# Designing a nanobody against a Veillonella DUF4367 protein

The nanobody covers a mostly helical surface of its target, a DUF4367 domain-containing protein from Veillonella. Hydrophobic side chains lie among polar and charged ones here, and neighbouring loops complete the site.

Target sequence, which may be one domain of the protein: MDIIRVELEEKYIADAEPREECIAFSVYIKSGDFSGRGTFVYTVNEFRELISQLKLIYITLDGEVRIAYDDSDDYVHIICNSYGHIKVEAQLGGSWRDNWVKLLLNTDQTVLNDVIQQCNSILKK

Starting nanobody: EVQLQASGGGFVQPGGSLRLSCAASGADLSSSDTGWFRQAPGKEREFVSAIQIGGSTTHYYADSVKGRFTISRDNSKNTVYLQMNSLRAEDTATYYCAWVVEDEGGRLTFYWGQGTQVTVSS

Computed backbone of the complex, before any changes:
Amino acid sequence: MDIIRVELEEKYIADAEPREECIAFSVYIKSGDFSGRGTFVYTVNEFRELISQLKLIYITLDGEVRIAYDDSDDYVHIICNSYGHIKVEAQLGGSWRDNWVKLLLNTDQTVLNDVIQQCNSILKK
Amino acid sequence: EVQLQASGGGFVQPGGSLRLSCAASGADLSSSDTGWFRQAPGKEREFVSAIQIGGSTTHYYADSVKGRFTISRDNSKNTVYLQMNSLRAEDTATYYCAWVVEDEGGRLTFYWGQGTQVTVSS
Repeated sequence: MDIIRVELEEKYIADAEPREECIAFSVYIKSGDFSGRGTFVYTVNEFRELISQLKLIYITLDGEVRIAYDDSDDYVHIICNSYGHIKVEAQLGGSWRDNWVKLLLNTDQTVLNDVIQQCNSILKK
Repeated sequence: EVQLQASGGGFVQPGGSLRLSCAASGADLSSSDTGWFRQAPGKEREFVSAIQIGGSTTHYYADSVKGRFTISRDNSKNTVYLQMNSLRAEDTATYYCAWVVEDEGGRLTFYWGQGTQVTVSS
């Protein structure tokens, strides 16, 4: 069973100027017997844009979005390649560490809607 | 109960024009994202056009219809339109409208209209 979970880790205000509201969140992915978790930090505005991009992919049945941030080489790349067929490519756990994972998941719009719902829930608290 | 009524389909010659409309009843969907999709026999449903409402309103079009189709919305009538100009045989399909609403739990709910047939033939 394929699983993608987006979970809130922390909301905070950055110490450095500009003092923006930030969301630390994790993405957990399981594909068969393999799983991984990566942590990402976005400003609230970047997180809203991520939700907007995910909705657009869902509505148009086309496009891609990449979850990544500067402090890590981890990523989650969500690609809608045809008519609602979704590929998720991910690198999770930090490739500089002893253990990390690359995952590929072929899925559909149901998983994408779950991701959107989880992101919307994080934004609300 | 939310219901979507699509209309305006018909038979037209290549190069002709049609205007589709999709009126919503049972809820005020004026702030919702909306779009048009189409499905030809034996093919999967494909995206045609959408209006995404966020900080600003953005209009999207599939490459195959850019410059020929225009999506618009009349919030006072709770209605979305698709103006289709310079129609081609490959535009022949059943056209569907959709409205996307976020529920209280943050999950998207898609409301689909009944299809309206567009046939472009010489």

Residues are numbered sequentially along each chain, without an antibody numbering scheme. Every structure here is predicted, and every effect comes from comparing modelled interfaces rather than from measurement. Each mutant is built on and compared with the current lead, initially the starting nanobody.

## 1. V100->A

V100->A, in CDR3, is predicted to impair binding. The valine rests against target I59, and with alanine the model cannot place the nanobody reliably. The shorter side chain probably leaves that hydrophobic contact unfilled, so V100 stays.

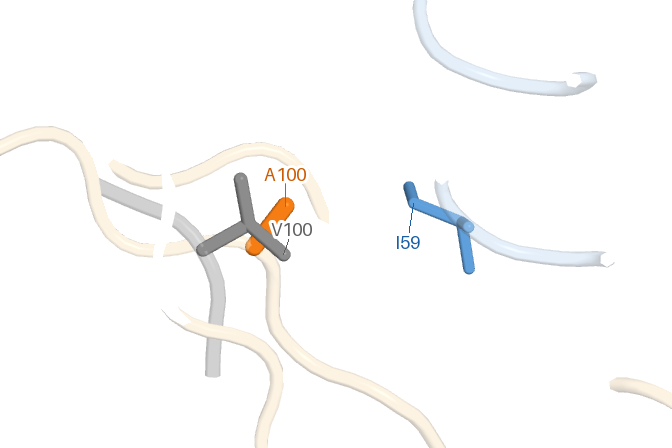
V100->A beside target I59, with the old side chain gray, the new one orange and the target's residues blue. In every panel, a dashed line is a polar contact in that particular model; the text counts only contacts that most of the models share.

## 2. R107->S

With R107->S in CDR3, predicted affinity decreases. The arginine forms a salt bridge with target D114 and lies against target Q117. The mutant has no dependable modelled position, but serine is uncharged and probably too short to replace either interaction. The current lead is unchanged.

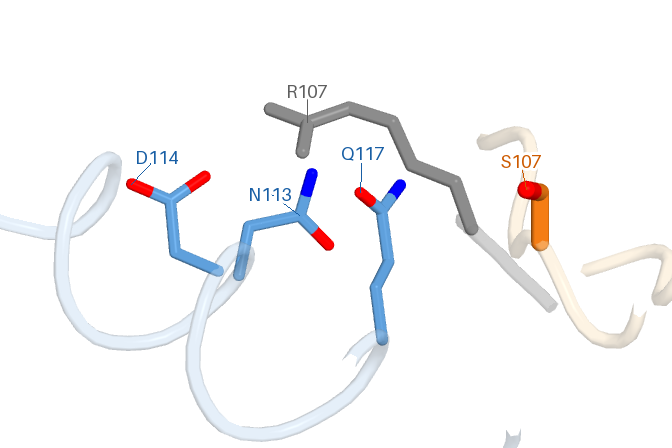
R107->S with target N113, D114 and Q117.

## 3. D33->R

The CDR1 mutant D33->R is less likely to bind, by the model, and is set aside. Despite its charge, the aspartate sits against hydrophobic I59 of the target. A much longer arginine may crowd that spot, although the mutant complex is too uncertain to show this.

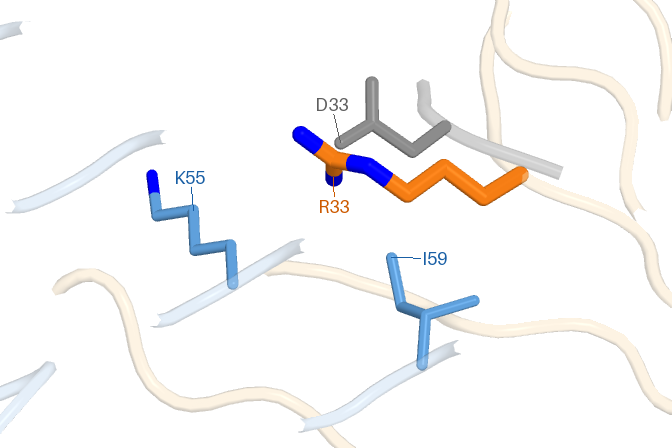
D33->R near target K55 and I59.

## 4. L108->R

L108->R, in CDR3, is predicted to impair binding severely. The leucine nestles against target K55 and I116, while its backbone hydrogen-bonds to target N113. No trustworthy arrangement emerges with arginine, which would plausibly bring a positive charge next to K55 and spoil the hydrophobic packing. Leucine is retained.

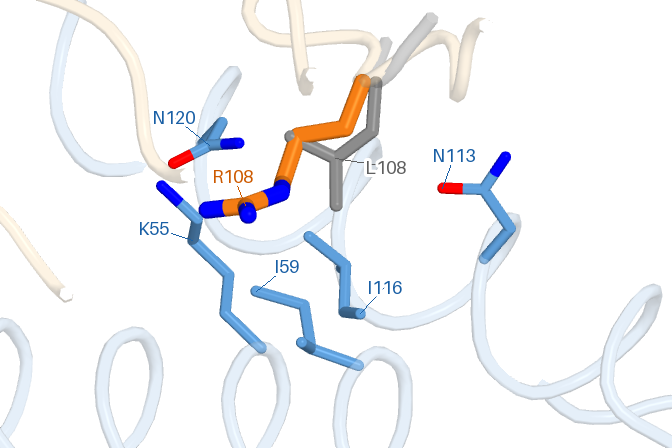
L108->R, laid onto the earlier design's pose, with target K55, I59, N113, I116 and N120.

## 5. R107->N

Predicted affinity decreases with R107->N, and the current lead stands. Asparagine can form hydrogen bonds, but it lacks the charge that pairs with target D114 and offers less surface to target Q117. As with serine, the new contacts are unresolved, and a small polar side chain seems insufficient.

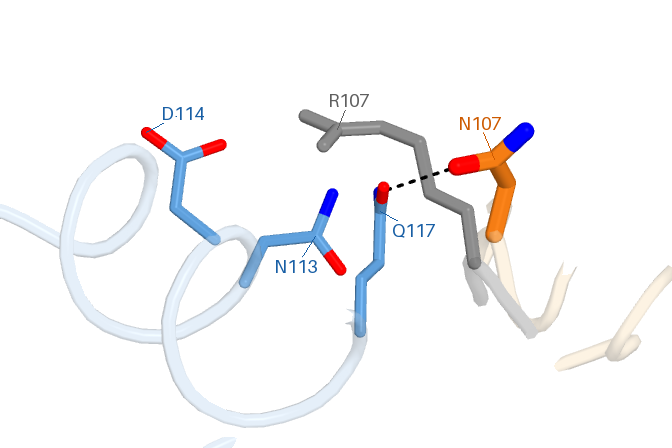
R107->N with target N113, D114 and Q117.

## 6. L108->G

The L108->G mutant is far less likely to bind, by the model, and is dropped. Glycine removes the side chain that meets target K55 and I116, and the prediction settles on no clear binding geometry. Added loop flexibility may also undermine the backbone hydrogen bond to target N113.

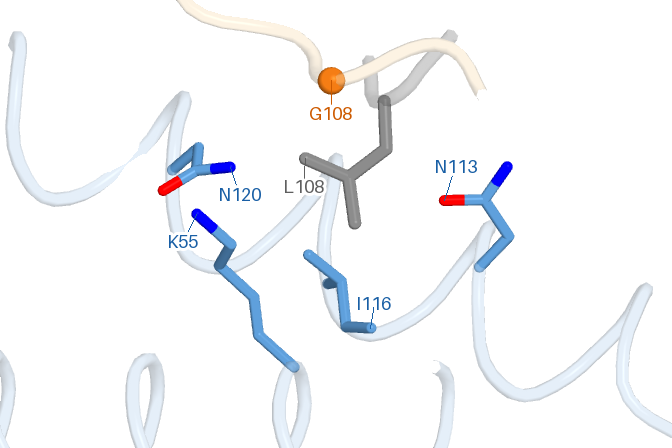
L108->G, laid onto the earlier design's pose, with target K55, N113, I116 and N120.

## 7. L108->W

With L108->W, predicted affinity decreases sharply. Tryptophan is hydrophobic, but its broad, rigid ring may not fit the space that leucine occupies by target K55 and I116. The model yields no reliable complex in which to check this, and L108 stays.

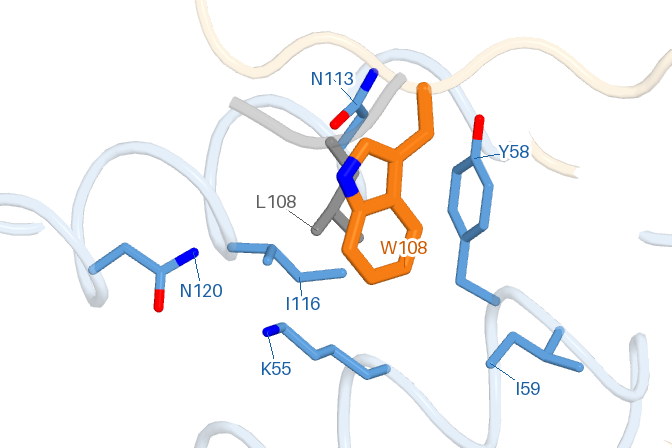
L108->W among target K55, Y58, I59, N113, I116 and N120.

## 8. R107->Y

R107->Y is predicted to improve binding, and this mutant becomes the current lead. Tyrosine gives up the salt bridge to target D114, keeps the contact with target Q117 and also lies against target N113. The charge is therefore dispensable. A large side chain with a polar tip appears to suit this polar stretch of helix, which would also explain why serine and asparagine fall short.

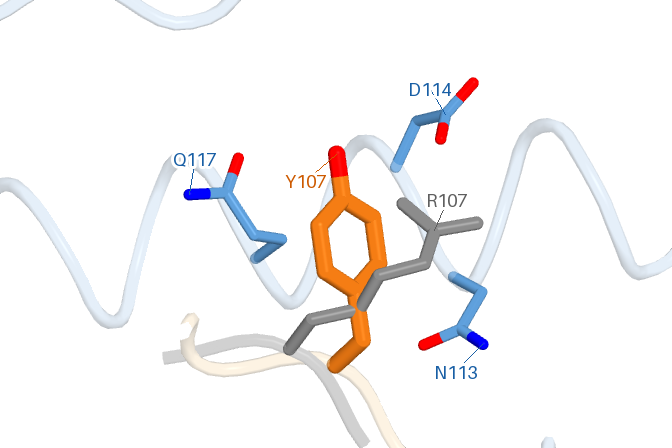
R107->Y with target N113, D114 and Q117.

## 9. L108->M

On the new lead, L108->M is predicted to impair binding greatly and is not kept. The leucine now touches target Y58 as well as K55 and I116, whereas the methionine mutant cannot be positioned with confidence. Methionine is similar in size and also hydrophobic, so leucine's branched shape seems to matter.

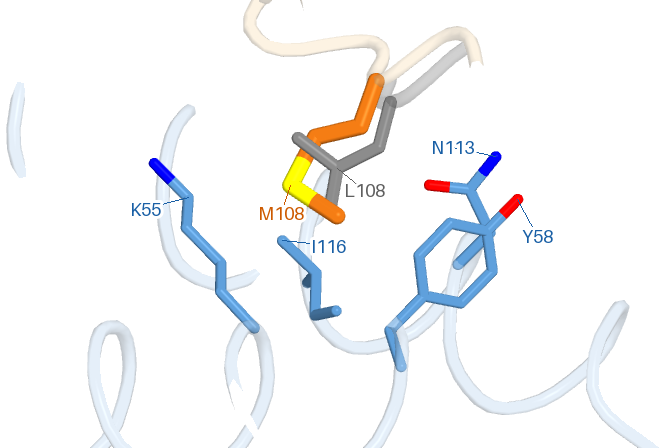
L108->M with target K55, Y58, N113 and I116.

## 10. F110->I

F110->I, in CDR3, leaves predicted affinity about the same. Phenylalanine covers target Y58 and I59, while isoleucine reaches only Y58. Elsewhere, binder D33 loses target I59, binder Q52 settles against target S52, and binder E102 gains a hydrogen bond to target N120. These changes may offset each other, and the current lead keeps F110.

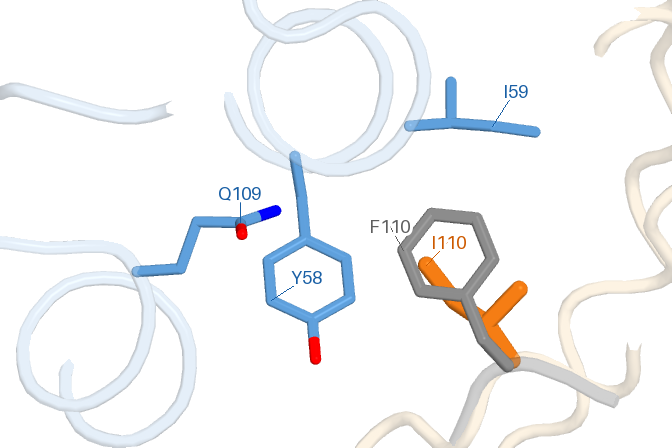
F110->I with target Y58, I59 and Q109.

## 11. L108->F

L108->F makes the nanobody much less likely to bind, by the model. Leucine's fit against target K55, Y58 and I116 gives way to an ill-defined complex. A flat aromatic ring is apparently a poor substitute for the compact, branched side chain, and the mutation is discarded.

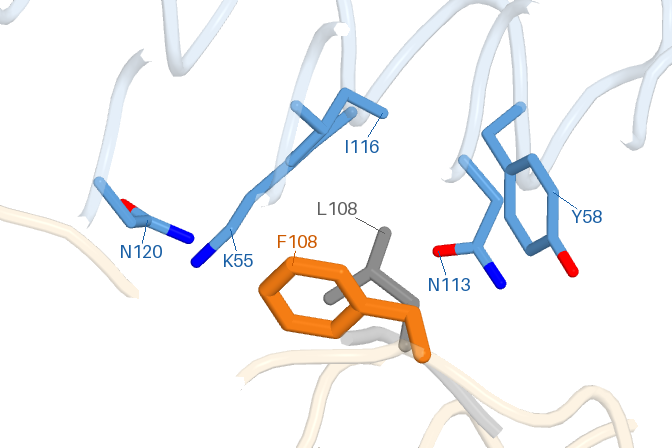
L108->F with target K55, Y58, N113, I116 and N120.

## 12. Y107->F

Predicted affinity decreases with Y107->F, so tyrosine stays. Without its hydroxyl, the ring still meets target N113 but no longer Q117. Target N120 also loses its hydrogen bond to the backbone of binder G106 and gains one to binder E102. The hydroxyl may help seat the ring on this polar surface, though it has no modelled hydrogen bond of its own to the target.

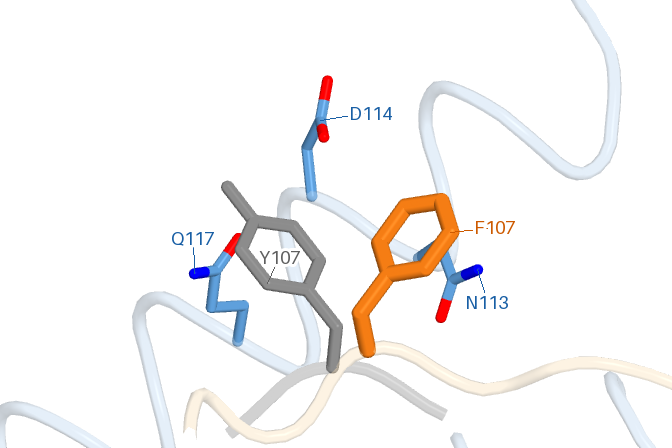
Y107->F with target N113, D114 and Q117.

## 13. V100->T and G106->R

Together, the CDR3 mutations V100->T and G106->R are predicted to impair binding severely, and neither is kept. In the current lead, V100 touches target I59 and the G106 backbone hydrogen-bonds to target N120. Threonine adds polarity at a hydrophobic contact, and arginine adds bulk where the loop approaches the target. The mutant's placement is uncertain, and this pairing cannot separate the effects.

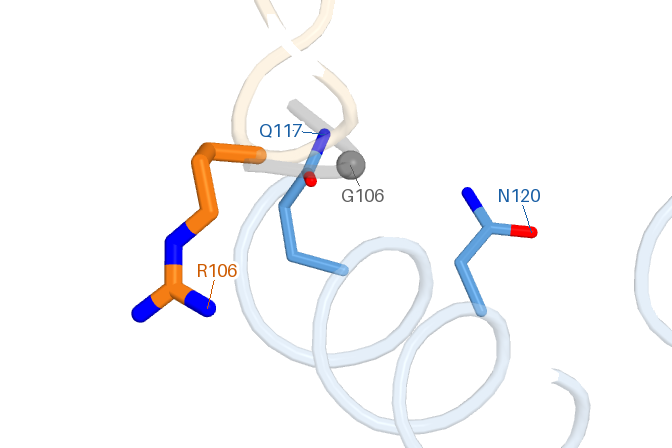
G106->R from the double mutant, with target Q117 and N120.

## 14. L108->W

L108->W, now alongside Y107, again makes predicted affinity decrease steeply. No credible interface replaces leucine's packing against target K55, Y58 and I116. The neighbouring tyrosine does not appear to make room for tryptophan, and the current lead remains.

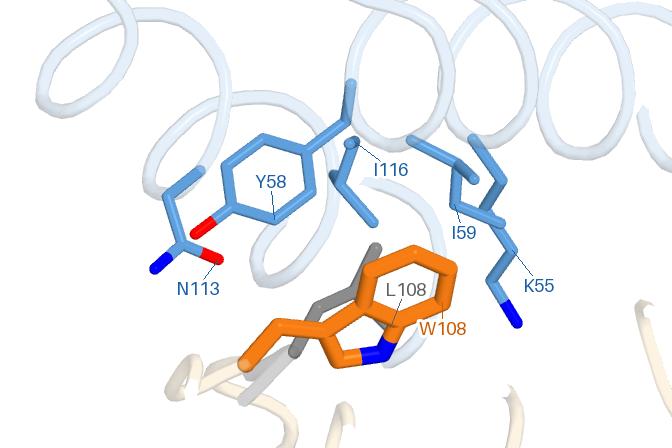
L108->W with target K55, Y58, I59, N113 and I116.

## 15. G106->R

With G106->R alone, the nanobody is far less likely to bind, by the model, so glycine stays. The mutant's contacts cannot be established, but glycine probably permits the close approach or backbone shape needed to hydrogen-bond with target N120. This mutation could account for the double mutant's decline, leaving the effect of V100->T unknown.

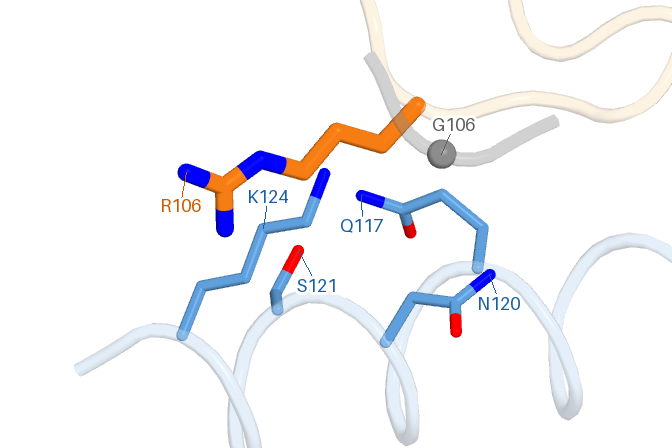
G106->R with target Q117, N120, S121 and K124.

## 16. F110->M

Predicted affinity increases with F110->M, which joins Y107 in the current lead. Methionine preserves the contacts with target Y58 and I59, and binder V100 now reaches Y58 too. Meanwhile, binder D33 parts from I59 and binder Y107 from target N113. A long, flexible side chain may let CDR3 settle more snugly around Y58, although the contacts alone do not clearly explain the gain.

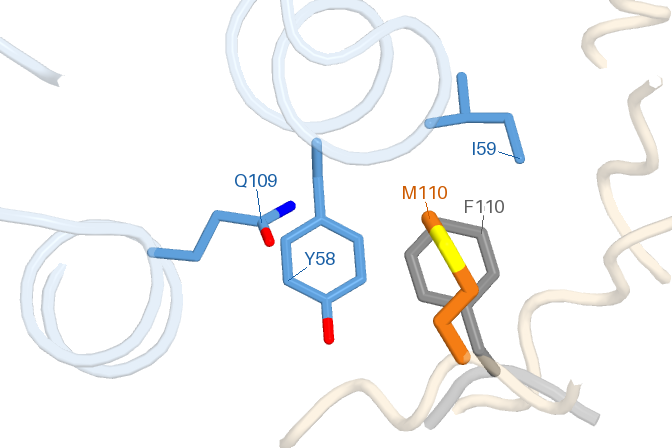
F110->M with target Y58, I59 and Q109.

## 17. T58->R and M110->R

The combination of T58->R in CDR2 and M110->R in CDR3 is predicted to improve binding, and both enter the current lead. Binder T58 has no consistent target contact, whereas R58 forms a salt bridge with target E49. Binder R110 keeps methionine's packing against target Y58, trades target I59 for L61, and hydrogen-bonds to the Y58 backbone and to target Q109. Arginine can do this because it has a hydrocarbon stem and a polar tip.

Elsewhere, binder D33 regains target I59, framework E44 hydrogen-bonds to target Y83, and framework W112 meets target L61. The backbone of binder E104 loses its hydrogen bond to target K124. Neither mutation is tested alone, so the credit belongs to the pair.

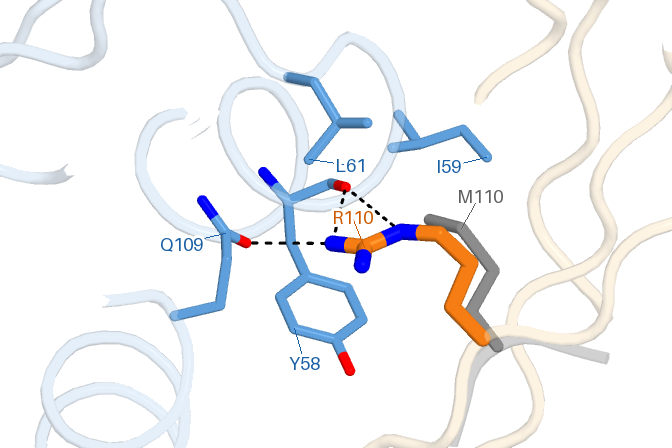
M110->R from the double mutant, with target Y58, I59, L61 and Q109.

## 18. G55->R

The CDR2 mutant G55->R is about as likely to bind as the current lead, by the model. Glycine makes no lasting contact here, while arginine lies against target R48, bringing positive charges close together. Repulsion may cancel the added packing, and the mutation is not carried forward.

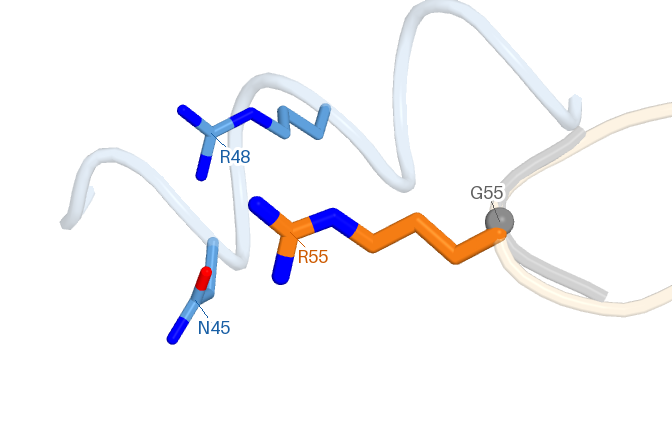
G55->R near target N45 and R48.

## The final design and what the target wants

The best design is mutant 17, which carries T58->R, R107->Y and F110->R relative to the start. Its predicted affinity is far higher than the starting nanobody's, and its interface is modelled with confidence.

Final sequence: EVQLQASGGGFVQPGGSLRLSCAASGADLSSSDTGWFRQAPGKEREFVSAIQIGGSTRHYYADSVKGRFTISRDNSKNTVYLQMNSLRAEDTATYYCAWVVEDEGGYLTRYWGQGTQVTVSS

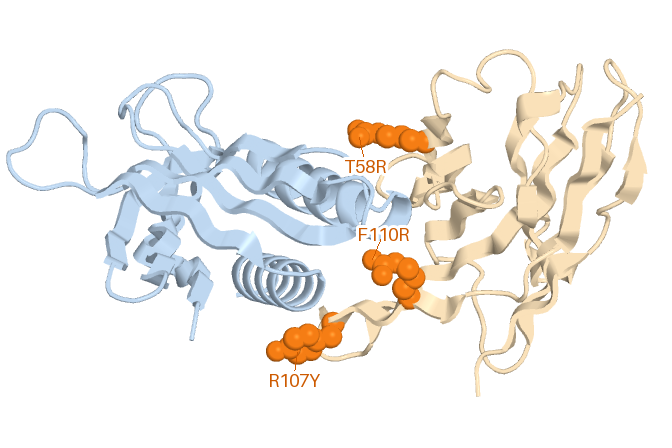
The final complex, with the target pale blue, the binder pale orange and side chains that differ from the start as orange spheres.

The predictions favor a CDR3 that fits closely around target Y58, I59 and I116, with backbone hydrogen bonds to target N113, Q117 and N120. On the binder, they call most strongly for leucine at 108, and prefer glycine at 106, valine at 100 and tyrosine at 107. Position 110 is more tolerant, doing best with a long, flexible side chain: methionine, or arginine together with binder R58 facing target E49. Framework F37, F47, Y60 and W112 cover target L56, T60 and L61, though no mutant tests them.

The changes to avoid, by the model, are replacing L108, even with another hydrophobic residue, putting arginine at 33 or 106, shrinking V100, and giving position 107 a small polar side chain or a ring without its hydroxyl. Arginine at 55, beside target R48, brings no predicted benefit.